# Fitting a nanobody to a DUF296 domain-containing protein

The target is a DUF296 domain-containing protein from the bacterial candidate phyla. The site is built mostly from strands, together with a short helix and some loop residues, and it mixes nonpolar patches with charged side chains.

Target sequence: MLKARSGNYLVVRFQDGEALPQGLLELGIRAGAILGGVGMLRDLVLAYWNGEEYVRAPVEEPVELISFQGNFGEREGEIVAHVHAAVAKEGGAALGGHLVEATVHNTAEVIILELPGISMERRPEPSGLAGLYPKETG

The binder is a 116-residue nanobody, numbered sequentially along its chain rather than by an antibody scheme.

Starting binder: EVQLVESGGGLVQAGGSLRLSCAASGSTISGKVMGWYRQAPGKQRVVVASIDSDDFARYSNSVKGRFTISRDNAKNTVYLQMNSLKPEDTAVYYCWLNDDIDVYYWGQGTQVTVSS

Co-folded model of the target and the binder:
């Protein structure tokens, strides 16, 4: 990956063949926002929460990345990245969901805002999901 | 604590074979997504192979037909069988585990060197 930082803003270009969300986790960000991203993905797996479990849905072809957003936090002391993506197939048909995994196809270009004054803790909830519990540090 | 330990790396001549192992502790691997990355010197870490919760395998184009990912739930271990090795396969190979949605672990890696 290629990186540039200005204050709390980080611009990351992921190169062809890099893995997501693993490349995001390598950044070491414990609190932050993914403001957006563009590029292409291959070997994409999306997920949808059906009320009981995440249902994984592979996308077989390379796709255009048209929306890429989420946040960084911690769950039981480990960094997590909660990312949703919308993608477009050849011909423009779009689909989306929770990003489980993908390989960067050609490029993925992401803008991140670091939030050092906010704790972004994830906790288990009765729904079965890990909820975000933000608070000021200090 | 979840730990992943890679083994089976080494020096091999082009055209040869190696089998990498990744032993997991602190979590079971059954029904979970696992995979392998590699990182060549001075390069980014790139996807090699993965195996999903239903044991469906995916491969990067550079290794498709030469490498096979598999798992043994009884030994809590994932494998990468590497055949027809090329010098461009020279890298540190990392195993990873998707223990739960958004929760990832990886090991320290094992070196594979393919001489021409």
């Amino acid at each position: 990956m290629l990186k540039a930082r200005s204050g709390n803003y980080l611009v990351v270009r992921f190169q062809d063949g890099e893995a997501l969300p693993q490349g995001l986790l390598e950044l070491g960000i414990r609190a932050g926002a993914i403001l957006g991203g563009v590029g292409m993905l291959r070997d994409l797996v999306l997920a949808y929460w059906n009320g009981e479990e995440y249902v994984r849905a592979p996308v077989e072809e390379p796709v255009e990345l048209i929306s890429f957003q989420g946040n960084f936090g911690e769950r039981e002391g480990e960094i997590v990245a909660h990312v949703h993506a919308a993608v477009a197939k050849e011909g423009g048909a779009a689909l989306g969901g929770h990003l489980v995994e993908a390989t960067v196809h050609n490029t993925a270009e992401v803008i991140i805002l670091e939030l050092p004054g906010i704790s972004m803790e994830r906790r288990p909830e009765p729904s079965g999901l890990a909820g975000l519990y933000p608070k000021e540090t200090g | 604590e979840v730990q992943l330990v890679e083994s089976g790396g080494g020096l091999v001549q082009a055209g040869g074979s190696l089998r990498l192992s990744c032993a997991a502790s602190g979590s079971t691997i059954s029904g979970k997504v696992m995979g392998w990355y590699r990182q060549a010197p001075g390069k980014q870490r790139v996807v090699v192979a993965s195996i999903d919760s239903d044991d469906f395998a995916r491969y990067s184009n550079s290794v498709k037909g030469r490498f096979t990912i598999s798992r043994d739930n009884a030994k809590n271990t994932v494998y990468l069988q590497m055949n027809s090795l090329k010098p461009e396969d020279t890298a540190v190979y990392y195993c990873w585990l998707n223990d739960d949605i958004d929760v990832y672990y990886w090991g320290q890696g094992t070196q594979v060197t393919v001489s021409s």

All structures and binding effects here are computed estimates that experiments would have to confirm.

The starting design, our first lead, approaches with both its framework and its loops. Binder V47 makes a backbone hydrogen bond with target G17, and binder R45 forms a salt bridge with target E26. CDR2 reaches an acidic patch, while CDR3 spreads between the target's helix and neighbouring strands.

## Step 1: M34→A

The M34→A variant has a predicted affinity similar to that of the current lead. Neither methionine nor alanine at this CDR1 position makes steady contact with the target, so shortening the side chain gives up nothing obvious at the interface. The lead keeps M34.

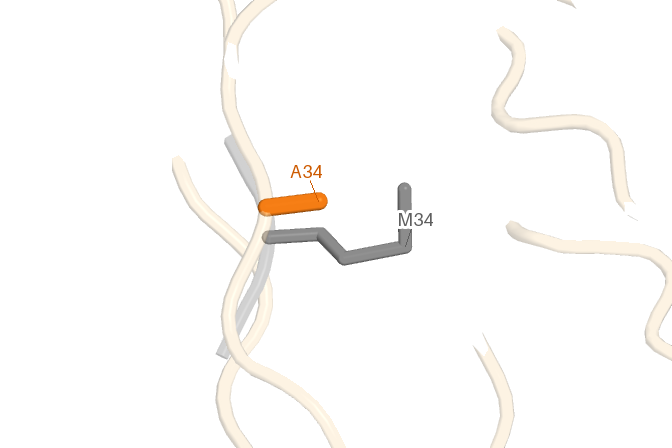
M34→A, with no target residue near enough to draw; in the close-ups the old side chain is gray, the new one orange and target residues blue. The close-ups each come from a single predicted structure, whose polar contacts are dashed; only those that persist from model to model count as bonds in the text.

## Step 2: I101→W

With I101→W, the modelled interaction loses a great deal of strength against the current lead. In CDR3, I101 lies against the rings of target Y54 and H98, whereas the tryptophan variant cannot be placed reliably on the target. Both side chains are hydrophobic, so the likely problem is shape: a broad, rigid indole may not fit where the compact isoleucine does. I101 stays.

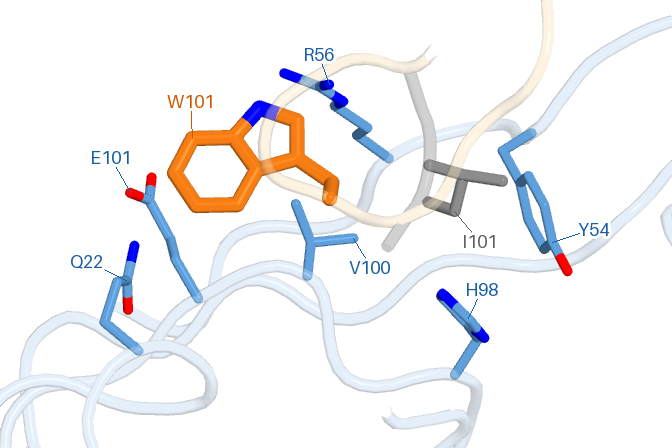
I101→W with target Q22, Y54, R56, H98, V100 and E101.

## Step 3: S50→T/R58→S

S50→T/R58→S in CDR2 is predicted to strongly disfavor binding. In the lead, binder S50 only grazes target E101, but binder R58 forms salt bridges with target D43 and E60. The variant has no dependable binding arrangement. Serine has neither the reach nor the charge to serve those carboxylates, which makes it the natural suspect, although the threonine's added methyl could also contribute. Neither replacement is kept.

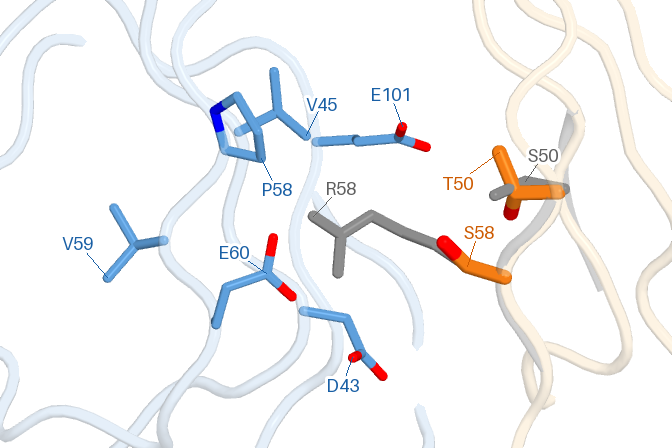
S50→T/R58→S laid onto the earlier design's pose, with target D43, V45, P58, V59, E60 and E101.

## Step 4: D102→T

For the D102→T variant, computed binding is much weaker than that of the current lead. D102 in CDR3 hydrogen-bonds to target H98, the same histidine that binder I101 touches. With threonine, the placement of the nanobody becomes uncertain. A hydroxyl can hydrogen-bond too, but it probably cannot reproduce the reach and charge of the carboxylate. The aspartate remains.

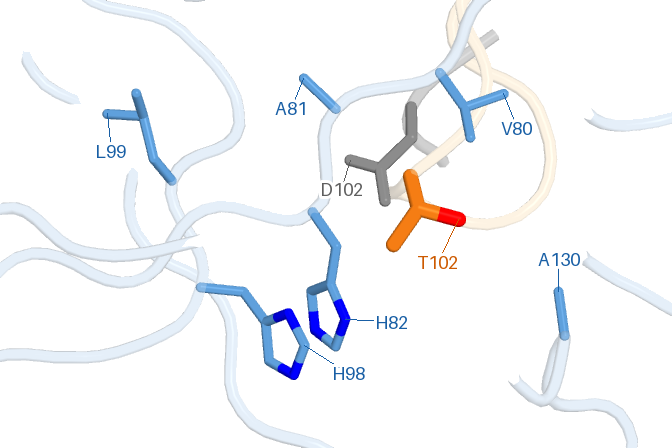
D102→T with target V80, A81, H82, H98, L99 and A130.

## Step 5: Y104→N

If Y104→N is applied, binding is expected to fall sharply. This CDR3 tyrosine does two jobs, resting against P21, Q22 and L25 of the target helix and hydrogen-bonding to the backbone of target V100. The asparagine variant yields no trustworthy complex. Its short amide presumably can neither cover the helix nor reach the backbone partner, and the lead retains Y104.

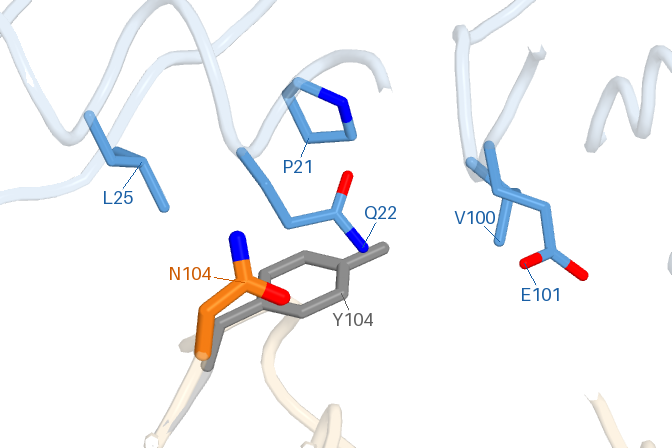
Y104→N laid onto the earlier design's pose, with target P21, Q22, L25, V100 and E101.

## Step 6: F56→T

F56→T gives a higher predicted affinity than the current lead. Neither residue at this CDR2 position touches the target consistently, so the contacts do not explain the gain. Exchanging a large aromatic for a small polar side chain might suit the loop's own conformation, but that is conjecture. T56 is carried forward in the new lead.

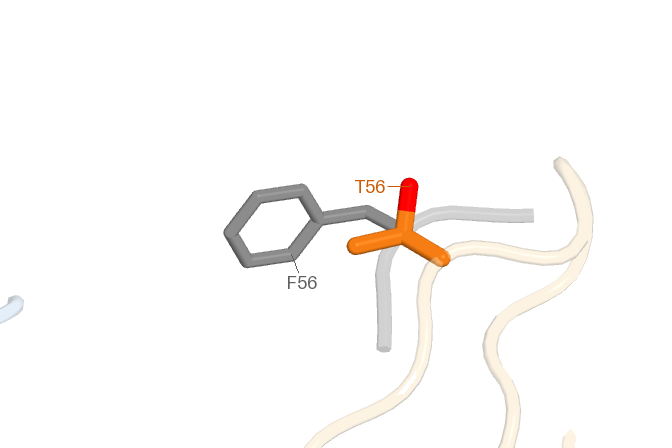
F56→T, with no target residue close enough to be drawn.

## Step 7: V33→I/D52→L

The modelled interaction of V33→I/D52→L gains considerable strength over the current lead. In CDR1, V33 only brushes target R56 and E101, while the longer I33 settles against target V45. In CDR2, D52 has no steady partner, while L52 meets the ring of target P58. Both new contacts put aliphatic side chains on nonpolar surface, and removing a carboxylate near the target's acidic patch may also help.

Other contacts shift as well. Binder R58 now leans on target D43 and hydrogen-bonds to the backbone of target V59, and binder W96 rests against target E101, although binder Y105 loses its contact with target E78. The credit belongs to the pair, since neither replacement is tested alone, and both enter the lead.

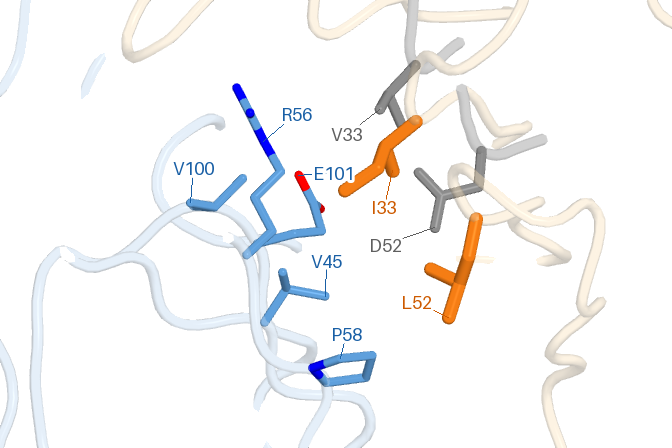
V33→I/D52→L with target V45, R56, P58, V100 and E101.

## Step 8: D100→E/I101→E

D100→E/I101→E in CDR3 weighs heavily against binding in the prediction. Binder D100, salt-bridged to target R75 at the start, now makes only a glancing contact with target R56, while I101 still sits against target Y54 and H98. The double glutamate variant finds no convincing position on the target. Putting a charge into that ring-lined contact is plausibly costly, but the two effects cannot be separated. The lead is unchanged.

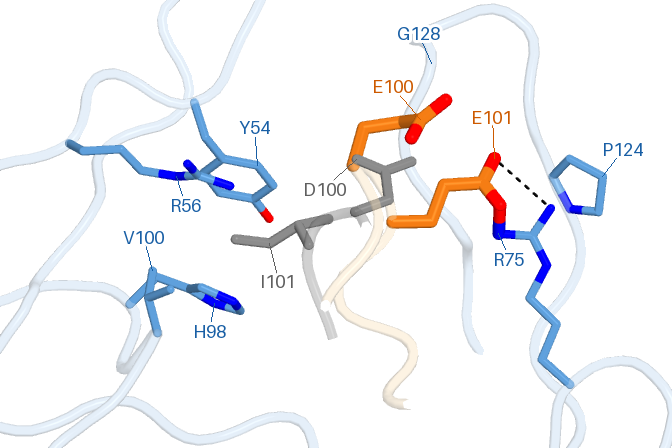
D100→E/I101→E with target Y54, R56, R75, H98, V100, P124 and G128.

## Step 9: L52→A/D102→Y

Predicted binding of L52→A/D102→Y is far weaker than that of the current lead. Binder L52 contacts target P58 and binder D102 hydrogen-bonds to target H98, but the variant's docking is too uncertain to assign contacts. Alanine is probably too short for the proline, and tyrosine puts a bulky neutral ring in place of a small carboxylate. The result agrees with step 4, though either replacement could be responsible. Both are set aside.

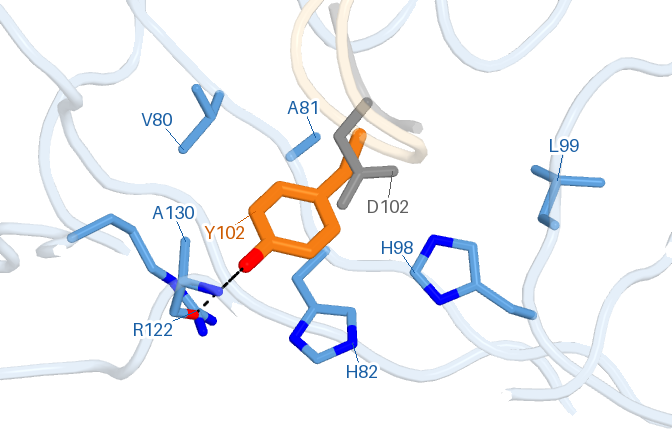
D102→Y with target V80, A81, H82, H98, L99, R122 and A130.

## Step 10: I101→L/Y104→W

With I101→L/Y104→W, computed binding drops steeply. The lead's I101 contacts target Y54 and H98, and its Y104 links the target helix to the V100 backbone; for the variant, no reliable arrangement emerges. Both replacements look conservative, yet leucine branches at a different carbon, and tryptophan is wider than tyrosine and lacks its hydroxyl. Shape may therefore matter more than chemical class at one or both positions. Neither replacement goes forward.

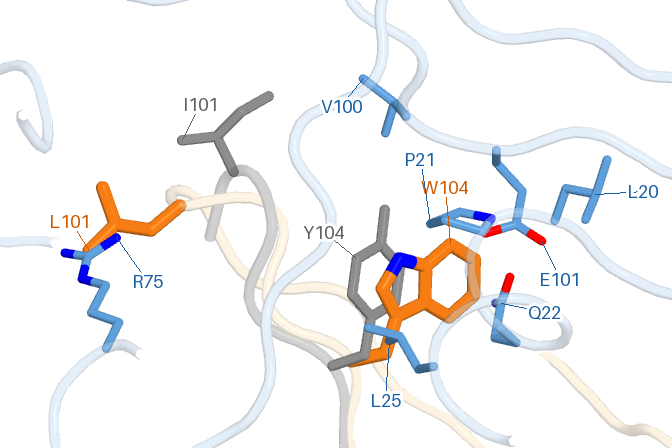
I101→L/Y104→W laid onto the earlier design's pose, with target L20, P21, Q22, L25, R75, V100 and E101.

## Step 11: S53→P

The S53→P variant shows higher predicted affinity than the current lead. This CDR2 position has no persistent target contact before or after, so the interface offers no direct explanation. Proline restricts the backbone and could steady the loop that carries L52 and R58, though that is only an inference. P53 joins the lead.

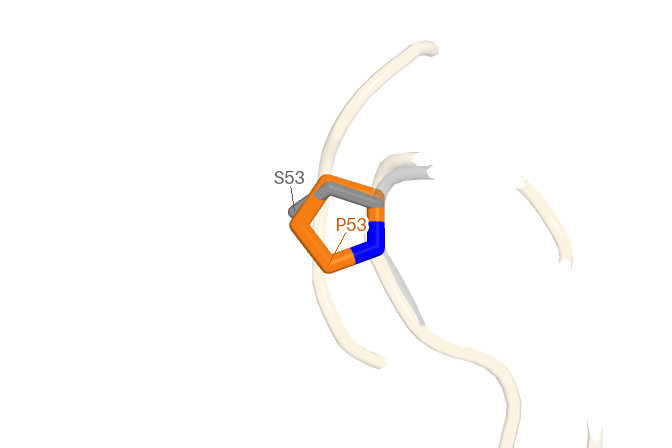
S53→P, with no target residue close enough to be drawn.

## Step 12: V103→I

The V103→I interaction keeps roughly the modelled strength of the current lead. In this lead, V103 of CDR3 scarcely reaches target R75. Isoleucine makes fuller contact with it, and binder D100 regains its salt bridge to the same arginine. These additions bring no clear benefit, perhaps because interactions with a flexible surface side chain are worth little. The lead keeps V103.

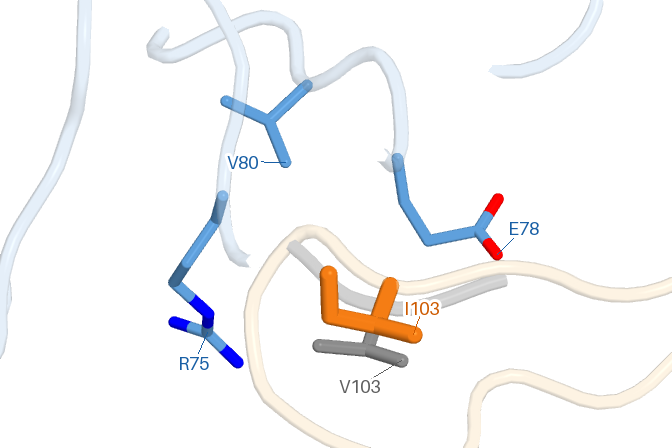
V103→I with target R75, E78 and V80.

## Step 13: Y104→K

Y104→K is predicted to be highly unfavorable for binding. Lysine forms a salt bridge with target E101, but gives up the tyrosine's contacts with the target helix and the V100 backbone. Elsewhere, binder Y37 gains packing against target A19 and Q22, and binder D100 pairs with target R75. Binder Q44 loses target Q15, however, and binder W106 loses target L25. The new ion pairs apparently cannot make up for what the tyrosine supplies, so Y104 stays.

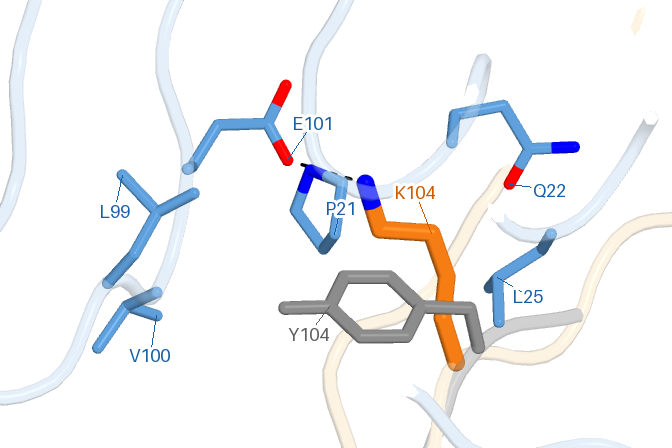
Y104→K with target P21, Q22, L25, L99, V100 and E101.

## Step 14: Y104→R

For Y104→R, expected binding is much weaker than that of the current lead. Arginine offers a flat end group and hydrogen-bond donors, yet the variant has no well-defined placement on the target. Taken with the other replacements here, this suggests that the helix and V100 backbone of the target suit tyrosine's particular combination of ring and hydroxyl. The arginine is not kept.

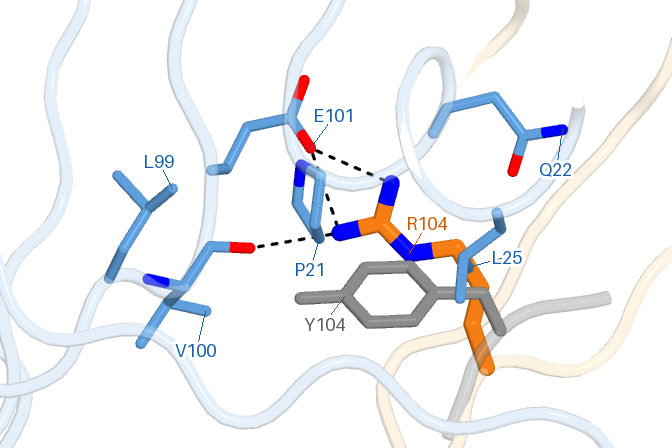
Y104→R with target P21, Q22, L25, L99, V100 and E101.

## Step 15: R58→Q

If R58→Q is applied, binding is predicted to go down. In the lead, this CDR2 arginine lies against target D43, forms salt bridges with D43 and E60, and hydrogen-bonds to the target backbone at D43, L44 and V59. Glutamine retains only the packing against D43. Being shorter and neutral, it presumably cannot sustain the polar network, which also fits the serine result in step 3. R58 remains.

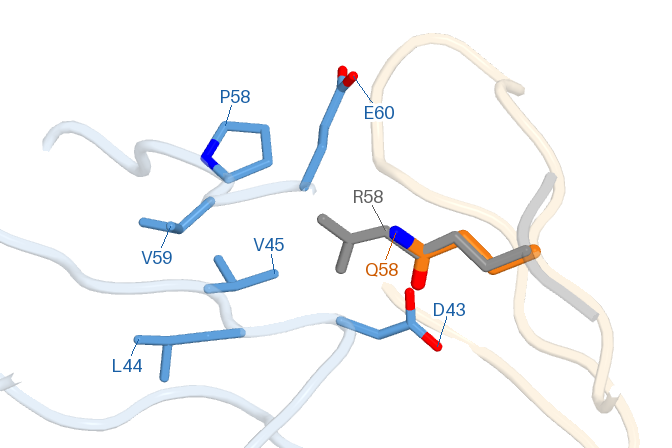
R58→Q with target D43, L44, V45, P58, V59 and E60.

## The final design

The best design is the lead from step 11, carrying V33→I/D52→L/S53→P/F56→T. It is predicted to bind far better than the start, and its interface is modelled with confidence.

Final binder: EVQLVESGGGLVQAGGSLRLSCAASGSTISGKIMGWYRQAPGKQRVVVASILPDDTARYSNSVKGRFTISRDNAKNTVYLQMNSLKPEDTAVYYCWLNDDIDVYYWGQGTQVTVSS

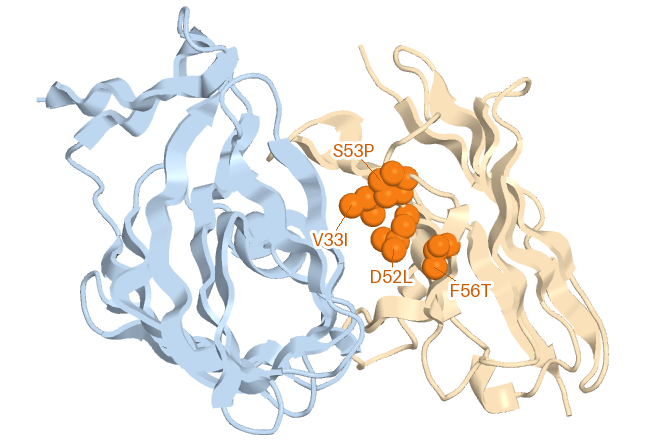
The whole final complex, with the target pale blue, the binder pale orange and side chains that differ from the start as orange spheres.

## What this target wants from a binder

The predictions favor keeping the core of CDR3: a compact isoleucine at 101 against target Y54 and H98, aspartate at 102 for target H98, and tyrosine at 104 between the target helix and V100 backbone. They also favor arginine at binder 58, whose length and charge suit target D43, E60 and the nearby backbone.

Aliphatic side chains at binder 33 and 52, covering target V45 and P58, together give the largest predicted gain. Proline at 53 and threonine at 56 are favored without steady target contact. Binder residues 44 to 47, W96 and W106 complete the modelled interface, but their preferences are untested.

The predictions argue against extra bulk at binder 101, against losing the carboxylate at 102 or the charge at 58, and against trading Y104 for a small polar or basic residue, even when that creates a new salt bridge.